The binder, an antibody Fv, covers a surface of two helices and a strand on a short chain dehydrogenase from Gammaproteobacteria.

Target: MSVLITGSTDGIGLATAKQLVGQGVDVALHGRNPDKLDAALADVKGVSKGSTVTAFAADLSDLEQVASLAETVLYWTAAAPRGF

Starting binder: VH: DVQLQESGPSLVKPSQTLSLTCSVTGDSITSNSWSWIRKFPGNRLEYMGYVSYTGKTTYNPSLKSRISITRDTSKNQYYLDLNSVTTEDTATYYCANFMGEYWGQGTLVTVSA VL: DIVLTQSPATLSVTPGNSVSLSCRASQSVFEHLHWYQQKSHESPRLLIKAATTRASGIPSRFSGSGSGTDFTLSINSVETEDFGMYFCQQLSLWPFTFGGGTKLEIK

H: and L: mark heavy and light chain residues, target residues have no prefix, and numbering is sequential along each chain. All structures and outcomes here are computed predictions, not measurements.

Initially, CDR-L1 covers the helix bearing L37 and D38 and the strand at T54 to F56. CDR-L3 and the heavy chain loops follow the helix from E64 to Y75. Each design modifies the working design, the best so far, and is compared with it.

## Design 1

With L:H32S and L:L93P, predicted affinity sinks below the working design's. L:H32 hydrogen bonds to T54 and the A55 backbone and rests against F56, whereas the short serine only grazes the strand. Proline loosens the contact with Q65, so either substitution could be responsible.

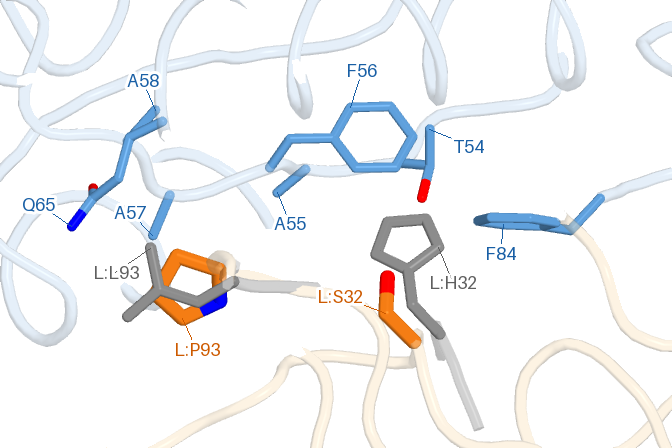
L:H32S and L:L93P near T54, F56 and Q65, with old side chains gray, new ones orange and target residues blue. Throughout, dashed lines are the polar contacts of just the one model drawn; the discussion ignores those that don't recur across predictions.

## Design 2

In the model, H:N32Q with L:L93T appears neutral for binding. Neither residue at H:32 holds a steady contact. Threonine trades leucine's packing against Q65 for a hydrogen bond to the A57 backbone, perhaps an even exchange. The working design stays.

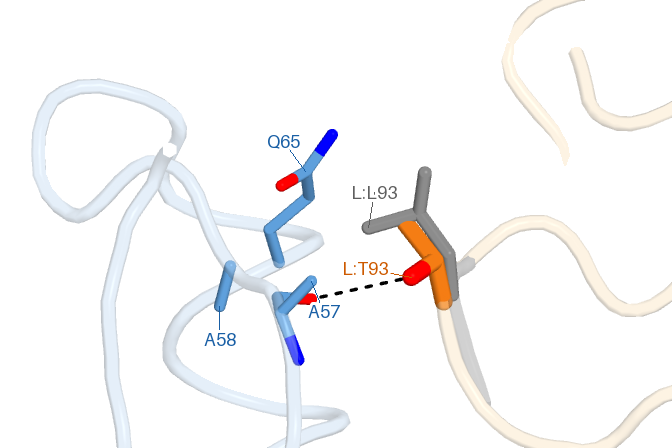
L:L93T beside A57 and Q65.

## Design 3

Given H:Y50F and L:F30N, the variant is expected to fall far short of the working design in binding. It has no reliable pose to inspect. H:Y50 originally lies against E71, and L:F30 covers L37, D38 and A55, a largely nonpolar patch that probably suits asparagine poorly.

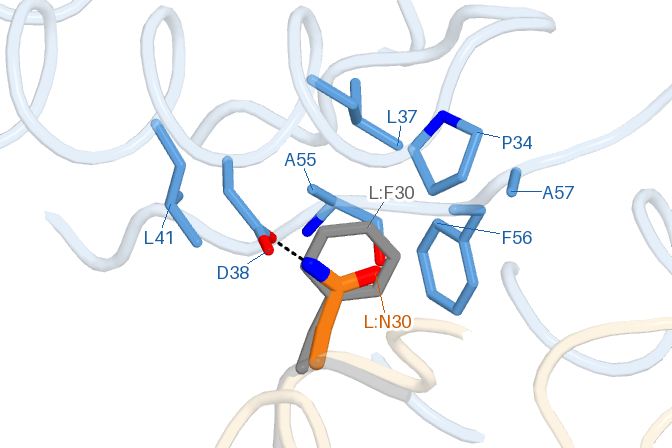
L:F30N with L37, D38 and A55.

## Design 4

Carrying H:N32F and H:Y50H, the binder is predicted to attach less firmly. The phenylalanine reaches R82, but histidine scarcely meets E71. The binder shifts, and E71 exchanges its hydrogen bond with H:S33 for one with H:T58. The new contacts apparently fail to repay the losses.

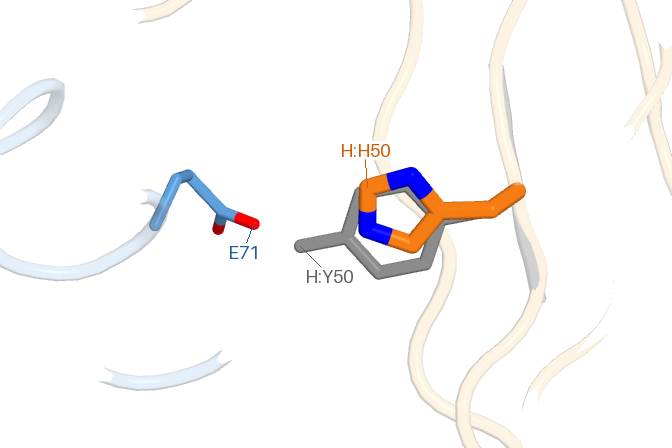
H:Y50H near E71, with the old binder laid onto the new pose.

## Design 5

L:S28L and L:F30W, placed in the working design, shift predicted binding favorably. Leucine gives up serine's hydrogen bond to D38 but lies against P34 and D38. Tryptophan keeps phenylalanine's contacts, extends to P34, L41 and A57, and hydrogen bonds to D38 itself.

Its larger ring, which carries an NH donor, plausibly suits a nonpolar patch with an acidic rim. Both substitutions are carried forward.

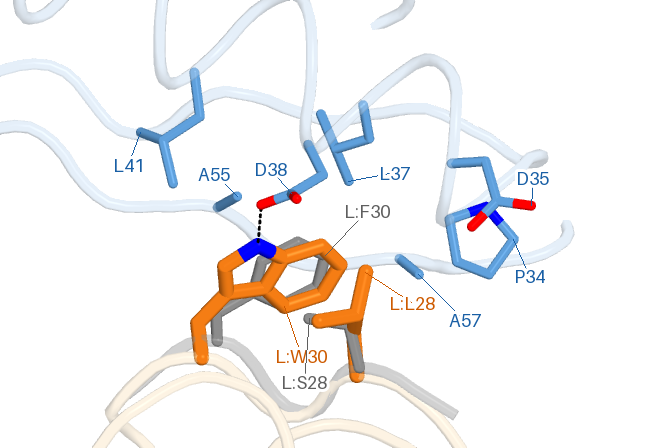
L:F30W and L:S28L with P34, L37, D38, L41 and A55.

## Design 6

Once H:M99G and L:L91F are introduced, the modeled interaction weakens sharply. Glycine removes the methionine side chain from T72 and Y75. Phenylalanine reaches Y75 and W76, but the pose moves and E71 loses H:S33 and H:F98. Losing methionine may outweigh gaining the ring.

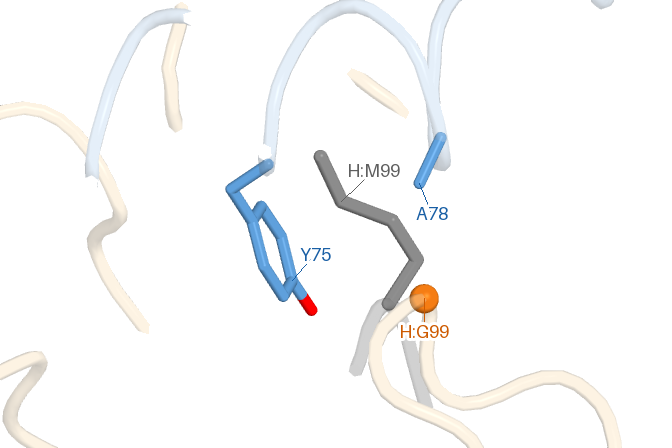
H:M99G near Y75 and A78, with the old binder laid onto the new pose.

## Design 7

With L:L93N and L:W94N, predicted affinity drops far below the working design's. L:N93 hydrogen bonds to the A57 backbone, as threonine does in the neutral Design 2. Suspicion therefore falls on L:94, where tryptophan covers E64 and S68 but asparagine only brushes S68.

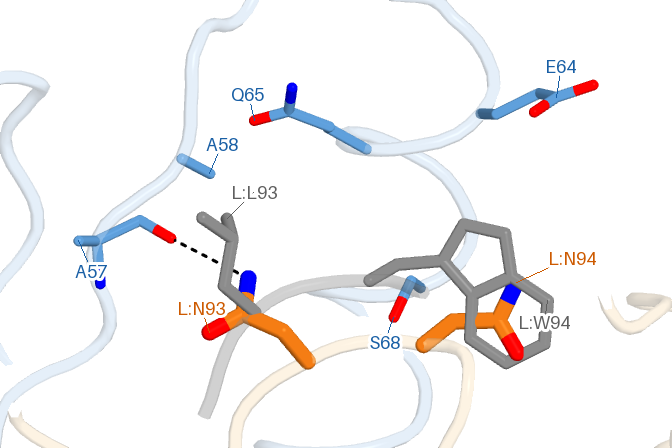
L:L93N and L:W94N with A57, E64, Q65 and S68.

## Design 8

In the model, H:Y53V with L:L91N appears to boost binding. Both positions make only glancing contacts before and after, H:53 near E71 and L:91 near F56 and T72. H:S33 gains a hydrogen bond to Y75, but the contacts explain little else. This becomes the working design.

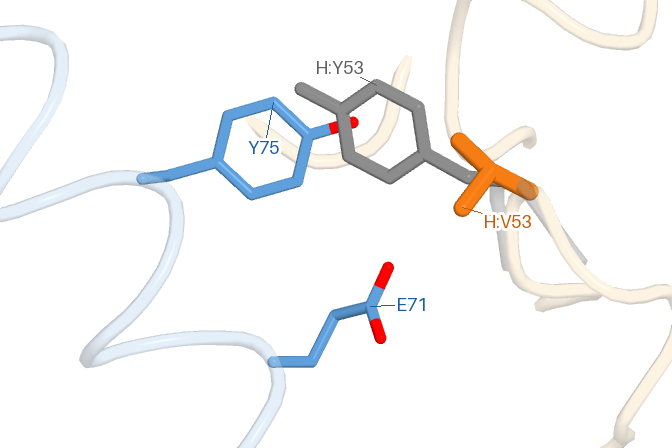
H:Y53V near E71 and Y75.

## Design 9

Given H:T58R and L:W94K, the variant is expected to bind far more weakly than the working design. No trustworthy pose emerges. Both original residues sit against E64, and although positive charges might seem suited to a glutamate, flexible chains may replace that packing poorly.

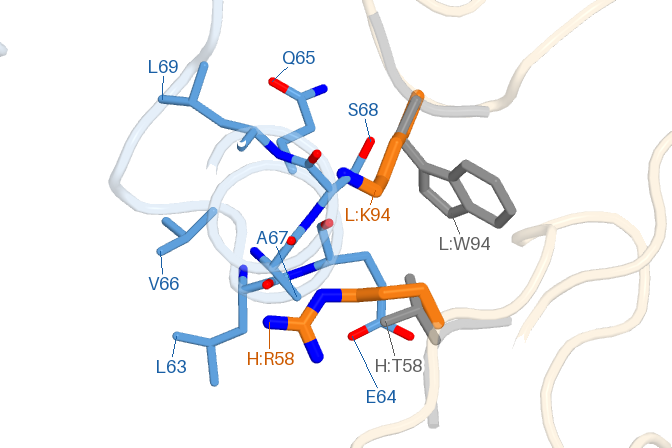
H:T58R and L:W94K near E64 and S68, with the variant laid onto the earlier pose.

## Design 10

Carrying H:Y50I and L:E31I, the binder is predicted to attach much less firmly. The substitutions remove the ring against E71 and a hydrogen bond to T54, which isoleucine's side chain cannot make. The model cannot place this variant with confidence, so the cause remains uncertain.

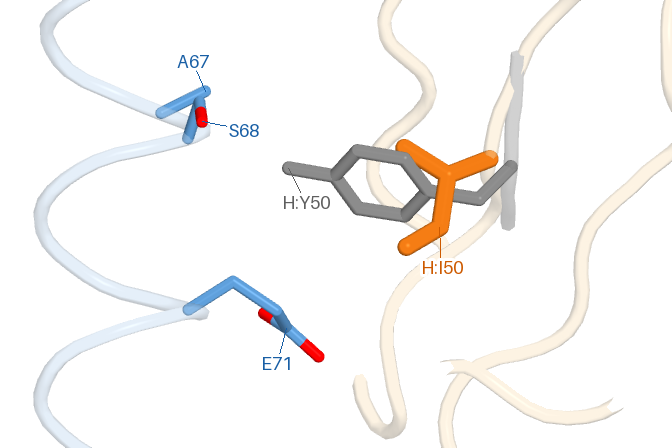
H:Y50I near S68 and E71, with the variant laid onto the earlier pose.

## Design 11

H:F98I and L:L28F, placed in the working design, shift predicted binding very unfavorably. H:F98 spans E71, T72 and Y75, while isoleucine retains only Y75, and H:N32 and H:S33 lose hydrogen bonds to that tyrosine. L:F28 keeps D38 but loses P34. Reduced coverage of both helices is a likely cause.

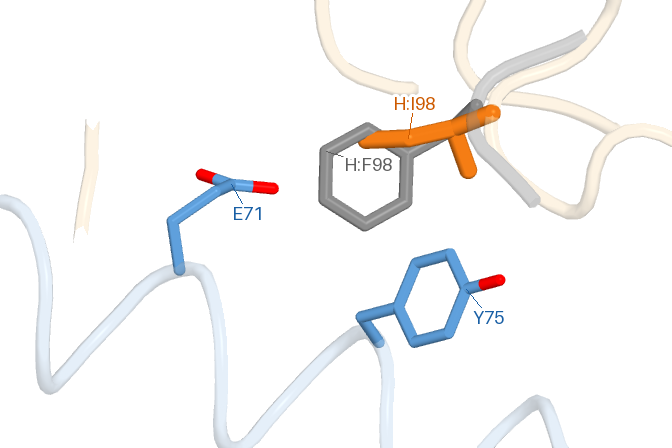
H:F98I near E71 and Y75, with the old binder laid onto the new pose.

## Design 12

Once L:K49E and L:N91Y are introduced, the modeled interaction strengthens. The framework lysine has no steady contact, whereas glutamate forms a salt bridge with R82, hydrogen bonds to Y75 and lies against F84. Tyrosine settles against T72 and Y75, which asparagine does little to cover.

L:A50 also meets F84. Complementary charge and added packing seem to outweigh the lost hydrogen bonds from H:N32 and H:S33 to Y75. Both substitutions join the working design.

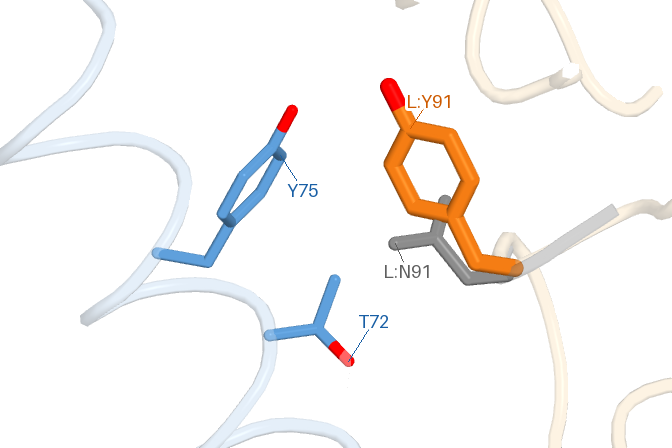
L:N91Y with T72 and Y75.

## Design 13

With H:S33Y and L:E49I, predicted affinity falls far below the working design's. Tyrosine preserves the hydrogen bond to E71 and adds packing, but isoleucine loses glutamate's hold on Y75, R82 and F84. The pose shifts, and L:A50 and L:T53 also leave F84. The lost charge is one plausible cause, the bulk at H:33 another.

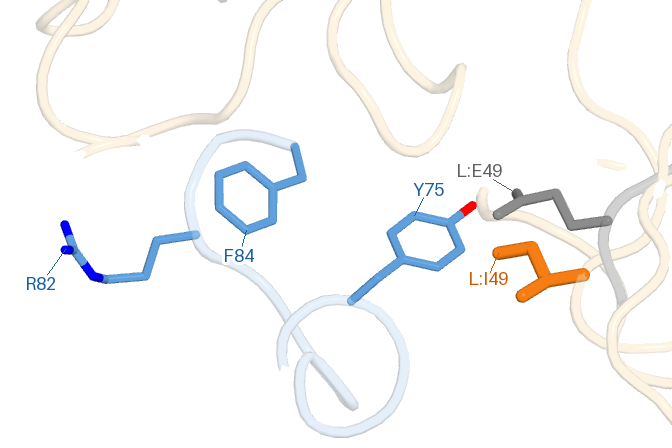
L:E49I with Y75, R82 and F84.

## Design 14

In the model, H:S33G with L:Y91E appears to compromise binding severely. Glycine loses the hydrogen bond to E71, though its backbone bonds to Y75. Glutamate gives up tyrosine's packing against T72 and Y75 and brings negative charge toward an already acidic helix. Both changes may contribute.

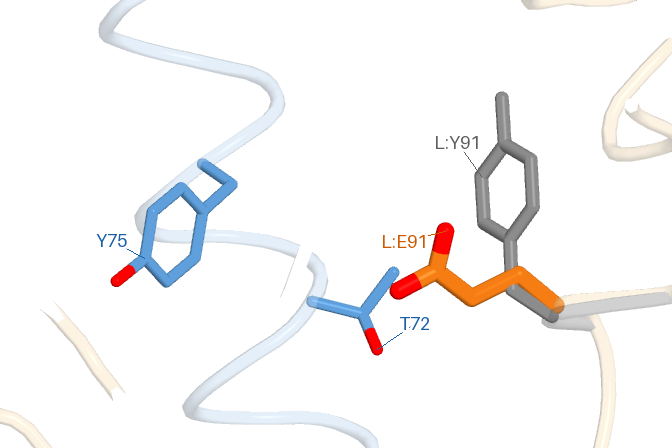
L:Y91E with T72 and Y75.

## Design 15

Given H:S33R and L:H32I, the variant is expected to fall well short of the working design in binding. Arginine replaces serine's hydrogen bond to E71 with a salt bridge. Isoleucine keeps F56 but loses histidine's bonds to T54 and A55, and L:E31 releases T54, as in Design 1. This suggests that the strand needs polar partners.

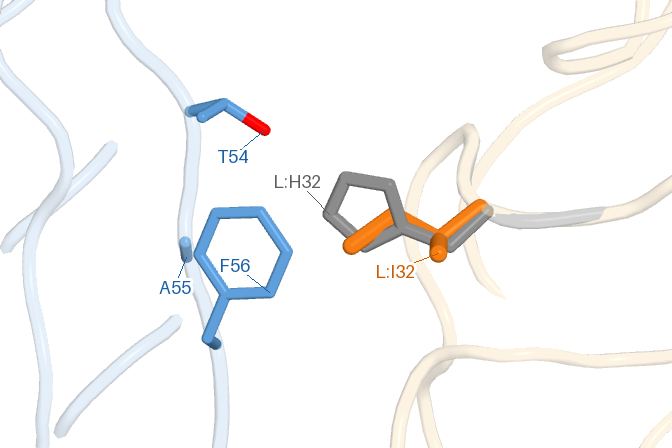
L:H32I with T54, A55 and F56.

## Design 16

Carrying H:S52G and H:T58R, the binder is predicted to hold far less firmly. H:52 only skims E71 either way. Arginine lies against A67 instead of pairing with E64, threonine's partner, and the H:Y59 backbone loses its hydrogen bond to E64. Disruption there may explain the decline, as could glycine's flexibility.

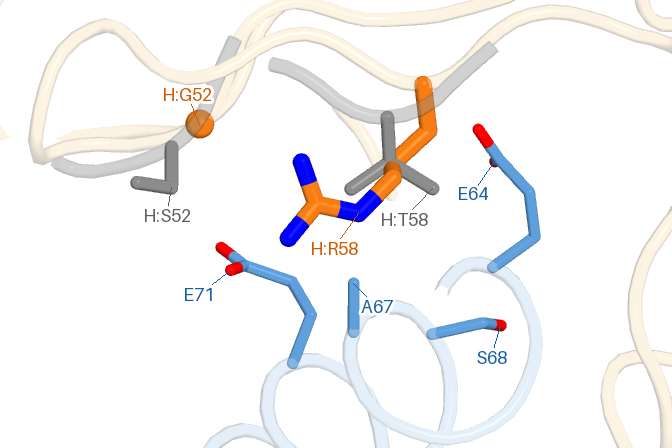
H:T58R and H:S52G with E64, A67 and E71.

## Design 17

H:S52Y and L:T53E, placed in the working design, shift predicted binding strongly for the worse. Tyrosine presses against E71, which serine hardly reaches, and L:53 keeps its contact with F84. These contacts do not explain the decline.

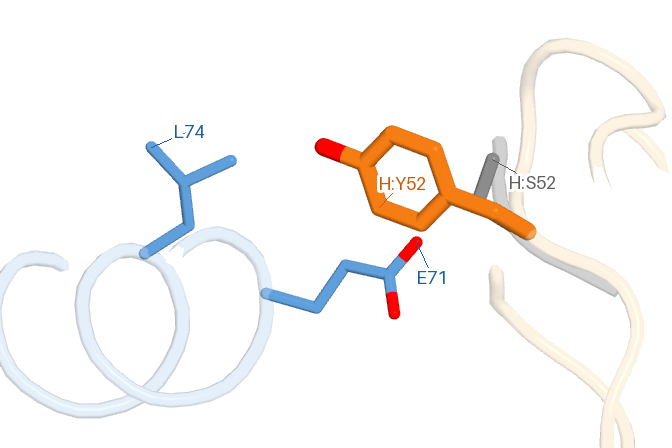
H:S52Y near E71 and L74.

## What the target wants

Design 12 is the best overall and is predicted to bind far better than the start. It carries H:Y53V, L:S28L, L:F30W, L:K49E and L:L91Y.

Final binder: VH: DVQLQESGPSLVKPSQTLSLTCSVTGDSITSNSWSWIRKFPGNRLEYMGYVSVTGKTTYNPSLKSRISITRDTSKNQYYLDLNSVTTEDTATYYCANFMGEYWGQGTLVTVSA VL: DIVLTQSPATLSVTPGNSVSLSCRASQLVWEHLHWYQQKSHESPRLLIEAATTRASGIPSRFSGSGSGTDFTLSINSVETEDFGMYFCQQYSLWPFTFGGGTKLEIK

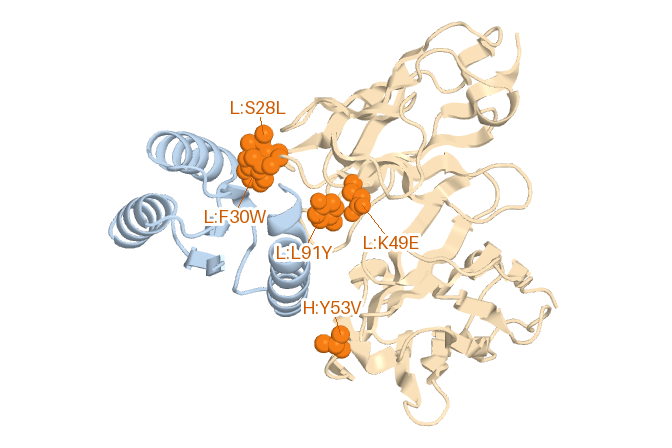
The final complex, with the target pale blue, the binder pale orange and side chains that differ from the start as orange spheres.

Because substitutions come in pairs, preferences at single positions are inferences. Over the patch from P34 to L41, the predictions favor broad nonpolar cover from L:L28 and L:W30, with a hydrogen bond to D38. Along the strand they favor the hydrogen bonding of L:E31 and L:H32.

On the helix from E64 to Y75, they favor aromatic rings at H:50, H:98, L:91 and L:94, methionine at H:99, and small hydroxyl side chains at H:33, H:52 and H:58. They also favor an acid at L:49, facing Y75 and R82, while L:93 appears to tolerate threonine.

The predictions argue against shrinking the side chains that carry this packing, stripping polar groups from the strand's partners, or adding arginine or lysine simply because E64 and E71 are acidic.